The starting design is an antibody Fv that sits on a largely helical surface of its target, a Rap1a immunity protein domain-containing protein from Pseudomonadota.

Target sequence: MPKKLSPFSFVKHLLVSCLLLTTAALATSTATRADFIDGNALQLYCTSQNPTDDAICIVYITGAVDAFTTVDLFSEKSSDNKRVFCMPEGIQPDALKATTMTWMQRPEANLDFAATLLIWGAMKNSYGCPE

Starting design: VH: QVQLVQSGAEVKKPGASVKVSCKGSGYTFTSYTMHWVRQAPGQRLEWIGEILILLQYKKYNQKFKGRVTLTVDISASTAYMELSSLRSEDTAVYYCARFPHFEYGGFDIWGQGTLVTVSS VL: DVVMTQSPLSLPVTPGEPASISCRSSQSLVSLAGINSLNWYLQKPGQSPQLLIYGASNRASGVPDRFSGSGSGTDFTLKISRVEAEDVGVYYCMQGTYLPLTFGQGTKVEIK

Backbone model:
């Protein structure tokens, strides 16, 4: 004879299932929030001869690098002392753009990645701290 | 009141340099790109270059690359254009003009112009 | 460099009558945003240029509505519906889509 489920046991199984589904939905939502633009869009702005497009390019790249160095500042303060980037003093915005474009124009580059991920890779490759 | 005020007229000999200043007032100086444009007598306007002031990011007309330097003093709200190795054909009125760097707009405010005369 | 060609180069007008100035670019001025970065400037005698039209058809702040711009791609027009004595000077089109920024030859508008 099949076992009967109580109304209370059935509701418990439904609530647990709903909680798992909502947790999964939140996880998938947070996984996609970093992709405002990808490498294809960044490359279009950064290779354009239009002055407004070029301004968008340079501000996007410098904004991303500022965010990376802010995270490094917090990492140094956390007693871990793990810096990711060793940026030269007085580095100019056009050097950051040139570094990023060189990185993205490699044959193996995947421009479908988030623009910030590509910028991160470029900065790590050229200005990453030893070790 | 938004305005750009430039330094006064200059007379220079060939081979010298000139530095023209452009002071902005009445607006947030770092929210704009400053451009430099010149007009030789009886000629059309000619773009020299730009500086995105906040980041001091510069682009030059290739015609002038190597002879022109654009700089800013943000604390003084002043942009500078320096042109070196002057020739007689550099005789012109030099203008600064602002451009909103995140809009597809235009030069809505111009300086009054600075006459640079190059003669022996 | 993008070549900007204006016509006519000289335009004598009678006050109260319409005027029309043509500007042609050697390549399309449509930017990534789909905007034609074509500007019109007026340089009155002894003055700096002043912005009249940006984005081919948008009047700048404070510009009278007798000025209008139209066109897209490579062909653009500035119209003055009724010319006034204060409208004399040289009109320039400028492309803002590609560096270096380039201007037309200018159209001198003067009273007959």
């Amino acid at each position: 004879m099949p076992k009967k489920l109580s109304p209370f046991s059935f509701v418990k199984h439904l609530l647990v299932s709903c909680l798992l589904l909502t947790t999964a939905a939140l996880a998938t939502s947070t996984a996609t929030r970093a992709d405002f633009i990808d490498g294809n869009a960044l490359q279009l702005y950064c290779t354009s001869q239009n002055p407004t497009d070029d301004a968008i390019c340079i501000v996007y790249i410098t904004g991303a690098v500022d965010a990376f160095t802010t995270v490094d500042l917090f990492s140094e303060k956390s007693s871990d002392n793990k810096r990711v980037f060793c940026m030269p003093e007085g580095i100019q915005p056009d050097a950051l753009k040139a570094t990023t474009m060189t990185w993205m124009q490699r044959p193996e580059a995947n421009l479908d990645f988030a623009a910030t991920l590509l910028i991160w890779g470029a900065m790590k490759n050229s200005y990453g701290c030893p070790e | 009141q938004v305005q750009l005020v430039q330094s006064g007229a200059e007379v220079k000999k060939p081979g010298a340099s000139v530095k023209v200043s452009c002071k902005g007032s009445g607006y947030t100086f770092t929210s704009y790109t400053m451009h430099w444009v010149r007009q030789a007598p009886g000629q059309r306007l000619e773009w020299i270059g730009e500086i995105l002031i906040l980041l001091q990011y510069k682009k030059y007309n290739q015609k002038f690359k190597g002879r022109v330097t654009l700089t800013v003093d943000i604390s003084a709200s002043t942009a500078y254009m320096e042109l070196s190795s002057l020739r007689s054909e550099d005789t012109a009125v030099y203008y600064c003009a602002r451009f909103p760097h995140f809009e597809y707009g235009g030069f809505d405010i111009w300086g009054q112009g600075t006459l640079v005369t190059v003669s022996s | 460099d993008v070549v900007m060609t204006q016509s006519p180069l000289s335009l004598p007008v009678t006050p109260g009558e319409p005027a029309s100035i043509s500007c042609r670019s050697s390549q399309s001025l449509v930017s990534l945003a789909g905007i034609n970065s074509l500007n019109w400037y007026l340089q009155k005698p002894g003055q700096s240029p002043q912005l009249l039209i940006y984005g081919a058809s948008n009047r700048a702040s404070g510009v009278p509505d007798r000025f209008s711009g139209s066109g897209s791609g490579t062909d653009f027009t500035l119209k003055i519906s009724r010319v006034e004595a204060e409208d004399v000077g040289v009109y320039y089109c400028m492309q803002g889509t590609y560096l270096p920024l380039t201007f037309g030859q200018g159209t001198k508008v003067e009273i007959k």

HC and LC mark the binder's heavy and light chains, each numbered sequentially rather than by an antibody scheme. All structures and binding outcomes here are computed, not measured.

HC Leu52, Leu55 and Phe102 cover a mostly nonpolar patch formed by target Ala55, Ile58, Val59 and Thr62. HC Tyr57 hydrogen-bonds to target Asp54 and Lys97, and HC Tyr104 to target Asp53. LC Leu32 rests against target Leu44, Tyr45 and Asp53, while the third LC binding loop, CDR-L3, follows target Gln49, Asn50 and Pro51. This design is the first running best.

## Mutant 1: HC Phe102

The binder bearing HC phenylalanine 102 to isoleucine is predicted to engage the target less tightly than the running best does. The phenylalanine, in CDR-H3, lies against target Val59. Isoleucine is also hydrophobic but lacks the ring's breadth and reach, which may matter here. The mutant cannot be placed reliably on the target, so its contacts are unknown.

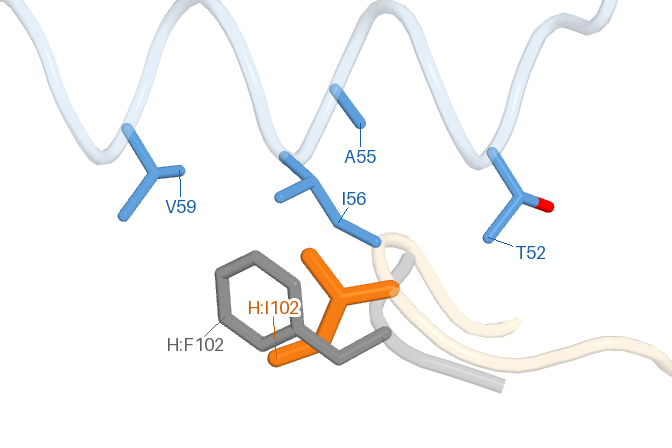
HC phenylalanine 102 to isoleucine is shown with the old side chain gray, the new one orange, and target Thr52, Ala55, Ile56 and Val59 blue. Dashes in these pictures mark polar contacts in a single prediction; the text follows the consensus of the predictions, so the two can differ.

## Mutant 2: HC Leu55, Phe102 and Glu103

Changing HC leucine 55 to methionine, phenylalanine 102 to valine and glutamate 103 to threonine leaves the predicted hold looser than that of the running best. HC Leu55, in CDR-H2, covers target Ile58, Val59 and Thr62, and HC Glu103 makes a backbone hydrogen bond with target Thr52. Both side chains touching target Val59 are replaced, but the modelled complex is uncertain and no single change can be blamed.

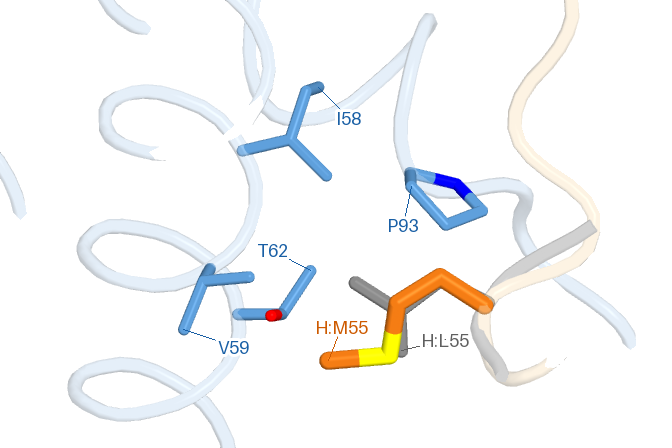
HC leucine 55 to methionine is shown beside target Ile58, Val59, Thr62 and Pro93.

## Mutant 3: HC Tyr104

With HC tyrosine 104 to lysine, the binder is expected to bind less tightly. The tyrosine leans on target Thr52 and hydrogen-bonds to target Asp53. Lysine could in principle pair with that aspartate, but no dependable binding geometry emerges. A complementary charge seems a poor substitute for the ring and its hydroxyl.

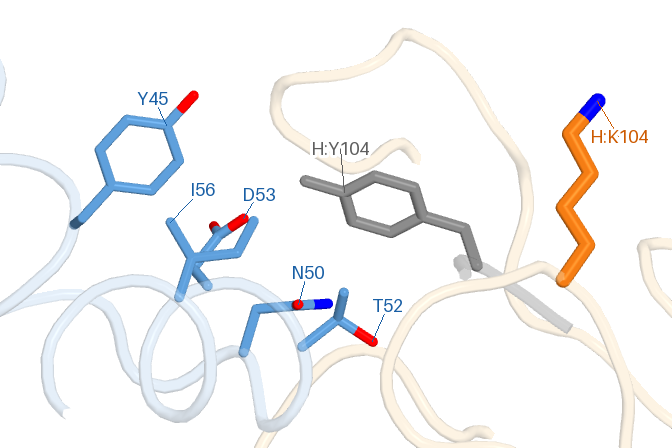
HC tyrosine 104 to lysine is shown with target Tyr45, Asn50, Thr52, Asp53 and Ile56.

## Mutant 4: HC Glu50 and Tyr57, LC Leu99

With HC glutamate 50 to asparagine, HC tyrosine 57 to leucine and LC leucine 99 to arginine in place, predicted binding is weaker than for the running best. HC Glu50 only grazes target Pro51, whereas LC Leu99 packs against it. Leucine at HC 57 cannot supply the tyrosine's hydrogen bonds to target Asp54 and Lys97. That is one plausible cost, though the changes are not separated and the mutant's placement is unresolved.

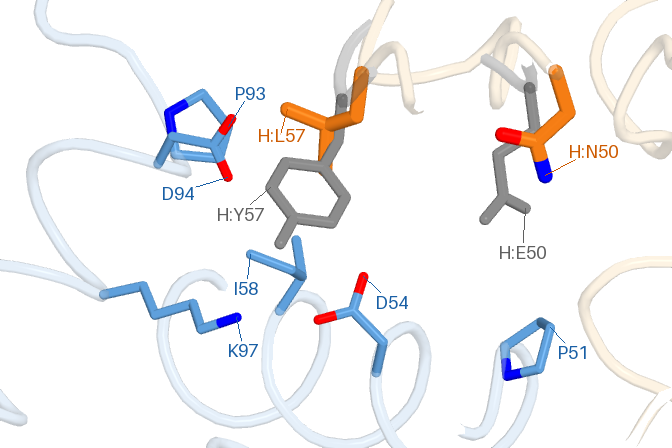
HC tyrosine 57 to leucine and glutamate 50 to asparagine are shown with target Pro51, Asp54, Ile58, Asp94 and Lys97.

## Mutant 5: LC Thr97

The binder bearing LC threonine 97 to asparagine is predicted to engage the target far more tightly than the running best does. Both residues pair backbone to backbone with target Asn50, but a second backbone-mediated bond gives way to one from the new side chain. An amide can both donate and accept hydrogen bonds, making it a good partner for another amide.

The neighbors adjust too. LC Ser37 gains a hydrogen bond to target Asn50, HC Tyr104 closes against that same residue, and HC Phe102 reaches target Ile56. These gains appear to outweigh LC Leu99 losing its backbone pairing with target Gln49 and its contact with target Pro51. This mutant becomes the running best.

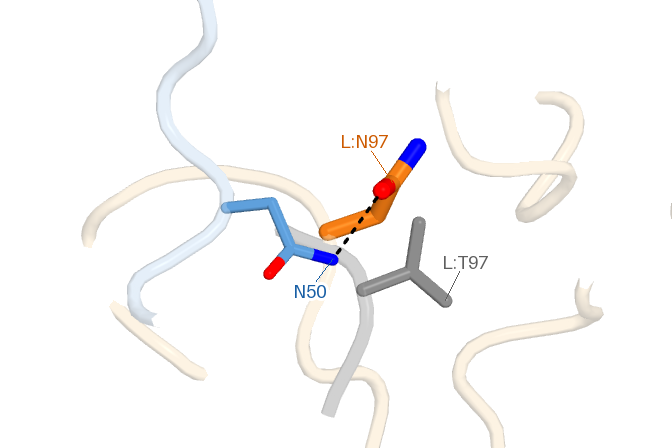
LC threonine 97 to asparagine is shown beside target Asn50.

## Mutant 6: HC Phe102

Changing HC phenylalanine 102 to serine leaves the modelled hold far looser than that of the running best. The ring now spans target Ala55, Ile56 and Val59, whereas serine merely brushes target Thr52. HC Leu52 also loses target Ala55, and HC Leu55 loses target Ile58, suggesting that the ring helps seat its hydrophobic neighbors.

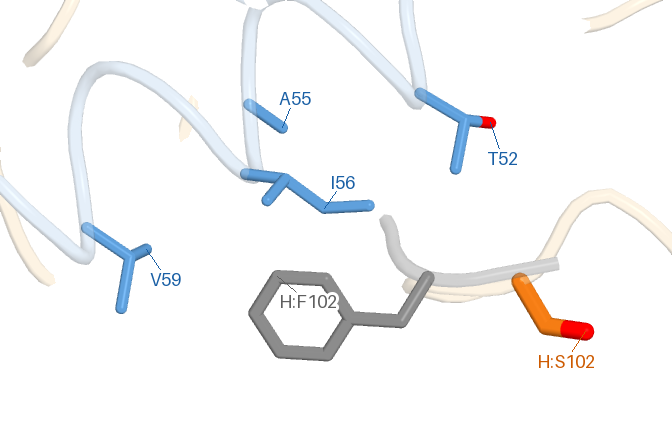
HC phenylalanine 102 to serine is shown with target Thr52, Ala55, Ile56 and Val59.

## Mutant 7: HC Leu52 and Leu55, LC Leu99

With HC leucine 52 to tyrosine, HC leucine 55 to glutamate and LC leucine 99 to glycine, the binder is expected to bind far less tightly. The two HC leucines cover the nonpolar patch, and LC Leu99 lies against target Gln49. Extra bulk beside target Ala55, a charge beside target Ile58 and Val59, or a more flexible CDR-L3 could each hurt. No trustworthy structure is available to distinguish them.

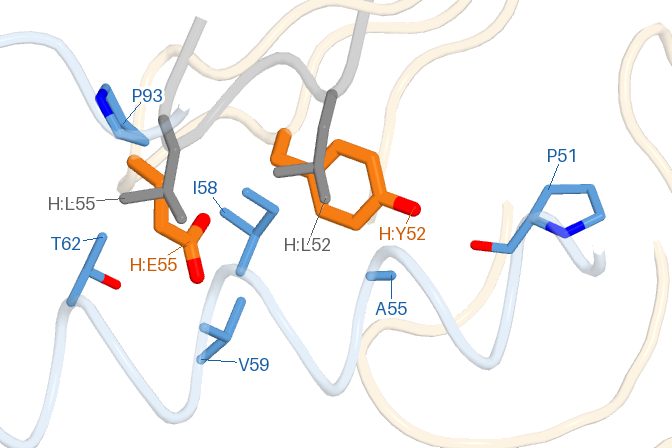
HC leucine 55 to glutamate and leucine 52 to tyrosine are shown with target Ala55, Ile58, Val59 and Thr62.

## Mutant 8: HC Tyr57 and Tyr104, LC Ser37

With HC tyrosine 57 to asparagine, HC tyrosine 104 to histidine and LC serine 37 to tyrosine in place, computed binding is far weaker than for the running best. HC Asn57 offers a hydrogen bond to target Asp94 in place of broad contact with target Asp54, Ile58, Pro93, Asp94 and Lys97. HC His104 keeps target Thr52 and Asp53 but loses target Asn50. LC Tyr37 touches target Asn50 and bonds to target Asp53, while the side-chain bonds from LC 37 and 97 to target Asn50 vanish. Even a new salt bridge between HC Lys59 and target Asp94 apparently cannot offset the combined losses.

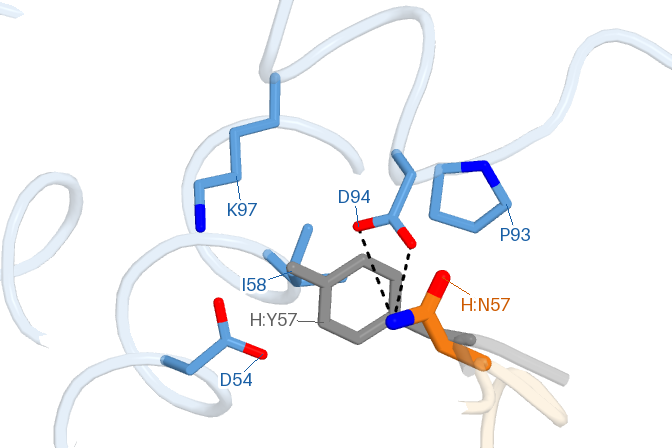
HC tyrosine 57 to asparagine is shown with target Asp54, Ile58, Pro93, Asp94 and Lys97.

## Mutant 9: LC Ser37

The binder bearing LC serine 37 to arginine is predicted to engage the target far less tightly than the running best does. This CDR-L1 serine hydrogen-bonds to target Asn50, but arginine only skims target Asn50 and Thr52. HC Tyr104 loses its contact with target Asn50 as well. The long side chain probably cannot fit the close arrangement around that residue.

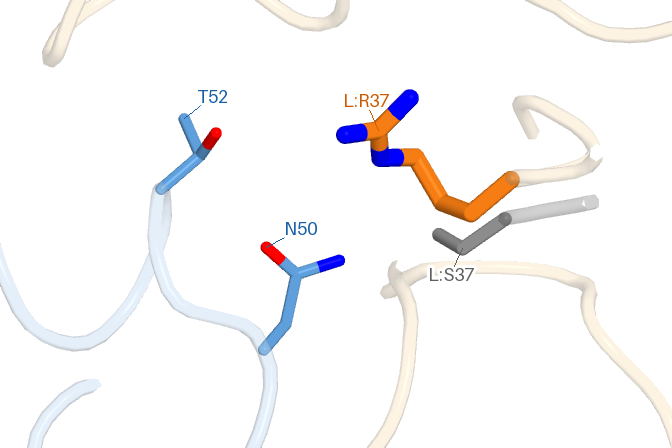
LC serine 37 to arginine is shown beside target Asn50 and Thr52.

## Mutant 10: HC Leu55 and Glu103, LC Asn97

Changing HC leucine 55 to glutamine, HC glutamate 103 to asparagine and LC asparagine 97 to threonine leaves the predicted hold far looser than that of the running best. The new contacts cannot be assigned with confidence. Undoing mutant 5 removes the amide that bonds to target Asn50 and could suffice to explain the loss. A polar group beside target Ile58 and Val59, or a disturbed backbone bond with target Thr52, may add to it.

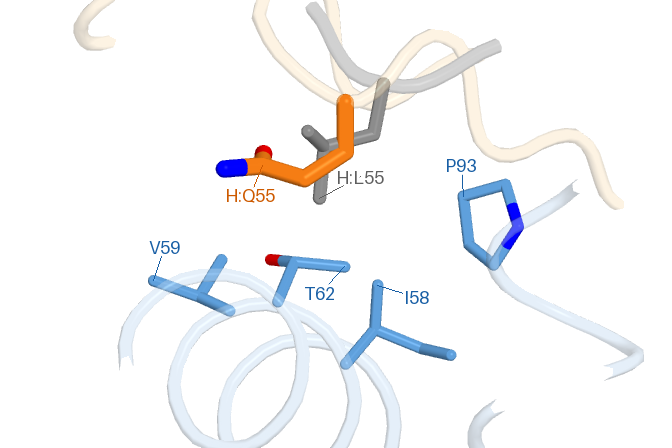
HC leucine 55 to glutamine is shown with target Ile58, Val59, Thr62 and Pro93.

## Mutant 11: LC Leu32

With LC leucine 32 to valine, the binder is expected to bind more tightly. Both side chains reach from CDR-L1 to target Leu44, Tyr45 and Asp53, so the contacts do not explain the gain. Valine branches at its beta carbon and has fewer conformations, which might lower the cost of fixing it in place. This mutant becomes the running best.

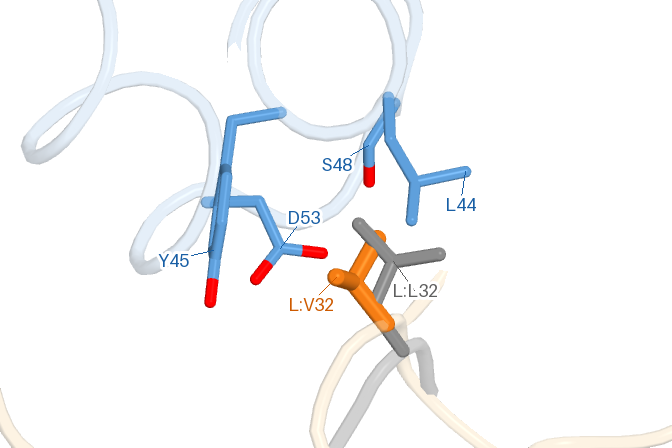
LC leucine 32 to valine is shown with target Leu44, Tyr45, Ser48 and Asp53.

## Mutant 12: LC Val32, Gly96 and Tyr98

With LC valine 32 to isoleucine, glycine 96 to isoleucine and tyrosine 98 to histidine in place, predicted binding is stronger than for the running best. LC Ile32, also beta-branched, keeps the same partners, and LC His98, like the tyrosine, scarcely meets target Gln49. LC Ile96 retains the backbone bond to target Asn50 and adds packing against target Pro51, while HC Tyr57 picks up target Pro93. The added nonpolar contact may help, but no change is tested alone. All three pass into the new running best.

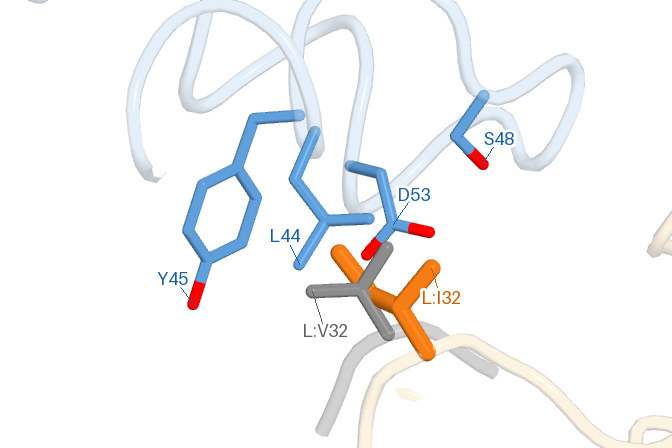
LC valine 32 to isoleucine is shown with target Leu44, Tyr45, Ser48 and Asp53.

## Mutant 13: HC Glu50

The binder bearing HC glutamate 50 to aspartate is predicted to engage the target about as tightly as the running best does. Glutamate hardly reaches target Pro51, and the shorter aspartate makes no lasting contact. Elsewhere, HC Lys59 trades an unfavorable approach to target Lys97 for contact with target Asp54, while LC Ile96 loses target Pro51 and LC Asn97 loses its backbone pairing with target Asn50. These shifts may cancel. The change is not kept.

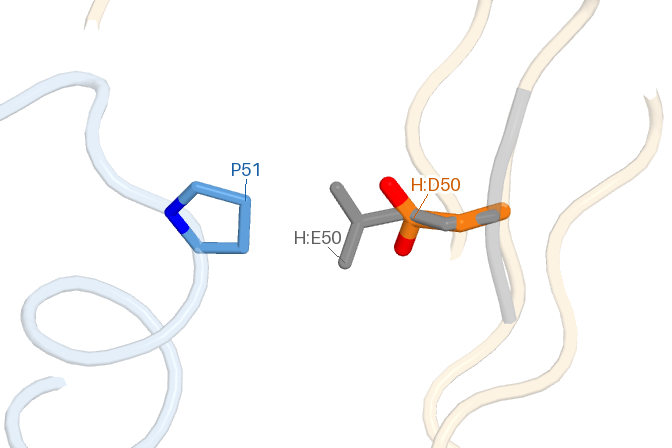
HC glutamate 50 to aspartate is shown beside target Pro51.

## Mutant 14: HC Tyr57

Changing HC tyrosine 57 to lysine leaves the computed hold far looser than that of the running best. Lysine forms salt bridges with target Asp54 and Asp94 and still touches target Ile58. However, it gives up the ring's packing against target Asp54 and Pro93 and brings a positive charge near target Lys97. Salt bridges must repay the cost of stripping water from their charges, and here they seem worth less than the aromatic fit.

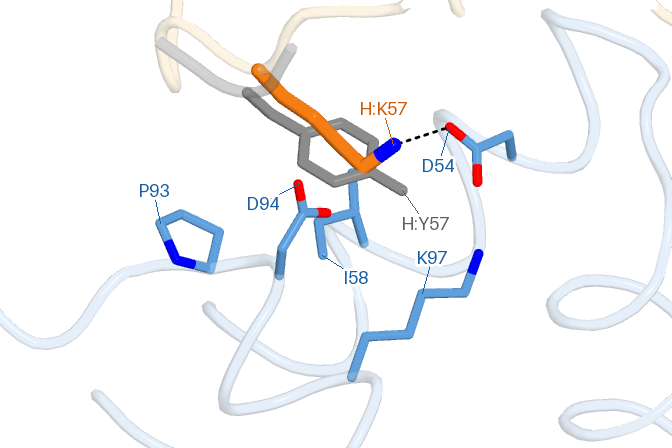
HC tyrosine 57 to lysine is shown with target Asp54, Ile58, Pro93, Asp94 and Lys97.

## Mutant 15: HC Phe102

With HC phenylalanine 102 to serine, now alongside the updated LC, the binder is expected to bind far less tightly. As in mutant 6, coverage of target Ala55, Ile56 and Val59 shrinks to a glancing contact with target Thr52. HC Leu52, Tyr57 and Tyr104 also lose target Ala55, Pro93 and Asn50, respectively. The LC changes do not appear to relieve the need for the ring.

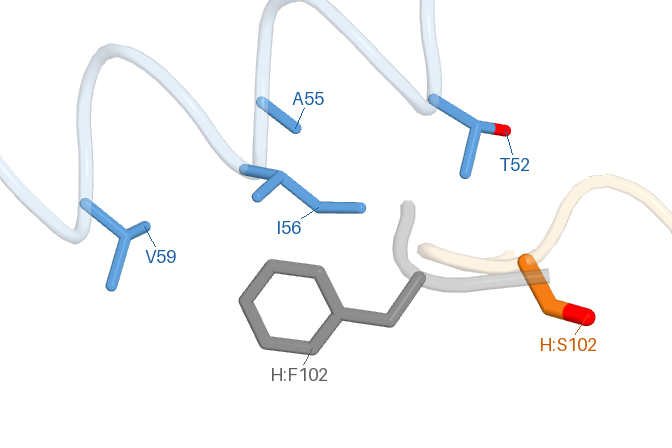
HC phenylalanine 102 to serine is shown beside target Thr52, Ala55, Ile56 and Val59.

## Mutant 16: HC Leu55

With HC leucine 55 to lysine in place, modelled binding is weaker than for the running best. Lysine still lies along target Ile58 and Thr62 and adds a hydrogen bond to the threonine, but it loses target Val59. The new bond probably fails to make up for poorer coverage of a nonpolar surface.

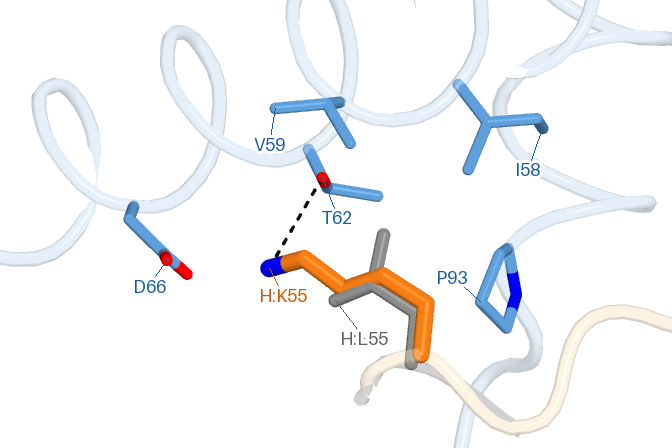
HC leucine 55 to lysine is shown with target Ile58, Val59, Thr62, Asp66 and Pro93.

## Mutant 17: LC Leu99

The binder bearing LC leucine 99 to glutamine is predicted to engage the target about as tightly as the running best does. Either residue rests against target Gln49 and makes a backbone hydrogen bond with it, so these contacts seem not to require a hydrophobic side chain. The running best stays as it is.

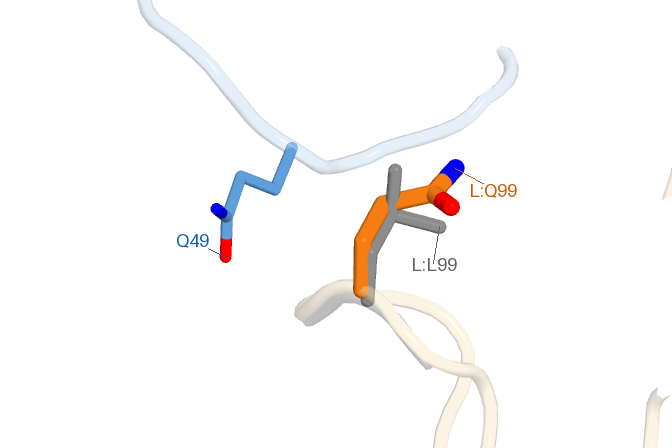
LC leucine 99 to glutamine is shown beside target Gln49.

## What the target wants from a binder

The best design overall is mutant 12, predicted to bind far more tightly than the start and modelled with a confident interface. Its HC is unchanged, and its LC carries leucine 32 to isoleucine, glycine 96 to isoleucine, threonine 97 to asparagine and tyrosine 98 to histidine.

Final design: VH: QVQLVQSGAEVKKPGASVKVSCKGSGYTFTSYTMHWVRQAPGQRLEWIGEILILLQYKKYNQKFKGRVTLTVDISASTAYMELSSLRSEDTAVYYCARFPHFEYGGFDIWGQGTLVTVSS VL: DVVMTQSPLSLPVTPGEPASISCRSSQSLVSIAGINSLNWYLQKPGQSPQLLIYGASNRASGVPDRFSGSGSGTDFTLKISRVEAEDVGVYYCMQINHLPLTFGQGTKVEIK

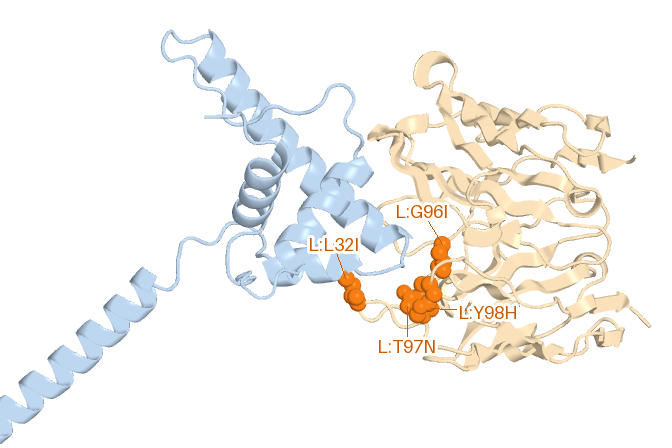
The final complex is shown with the target pale blue, the binder pale orange and the side chains that differ from the start as orange spheres.

The predictions favor nonpolar coverage of the target helix from Ala55 to Thr62, with phenylalanine at HC 102 and leucine at HC 55, alongside HC Leu52. Beside the target's aspartates, they favor tyrosines at HC 57 and 104, which pack and hydrogen-bond at once. Around target Asn50 they favor compact polar partners, asparagine at LC 97 and serine at LC 37. A beta-branched hydrophobic residue suits LC 32, and isoleucine at LC 96 may help by covering target Pro51.

There is some latitude at HC 50, which tolerates aspartate, and at LC 99, which tolerates glutamine. The predictions disfavor smaller side chains at HC 102, arginine at LC 37, and lysine at HC 55, 57 or 104, even where an acidic target residue lies close by.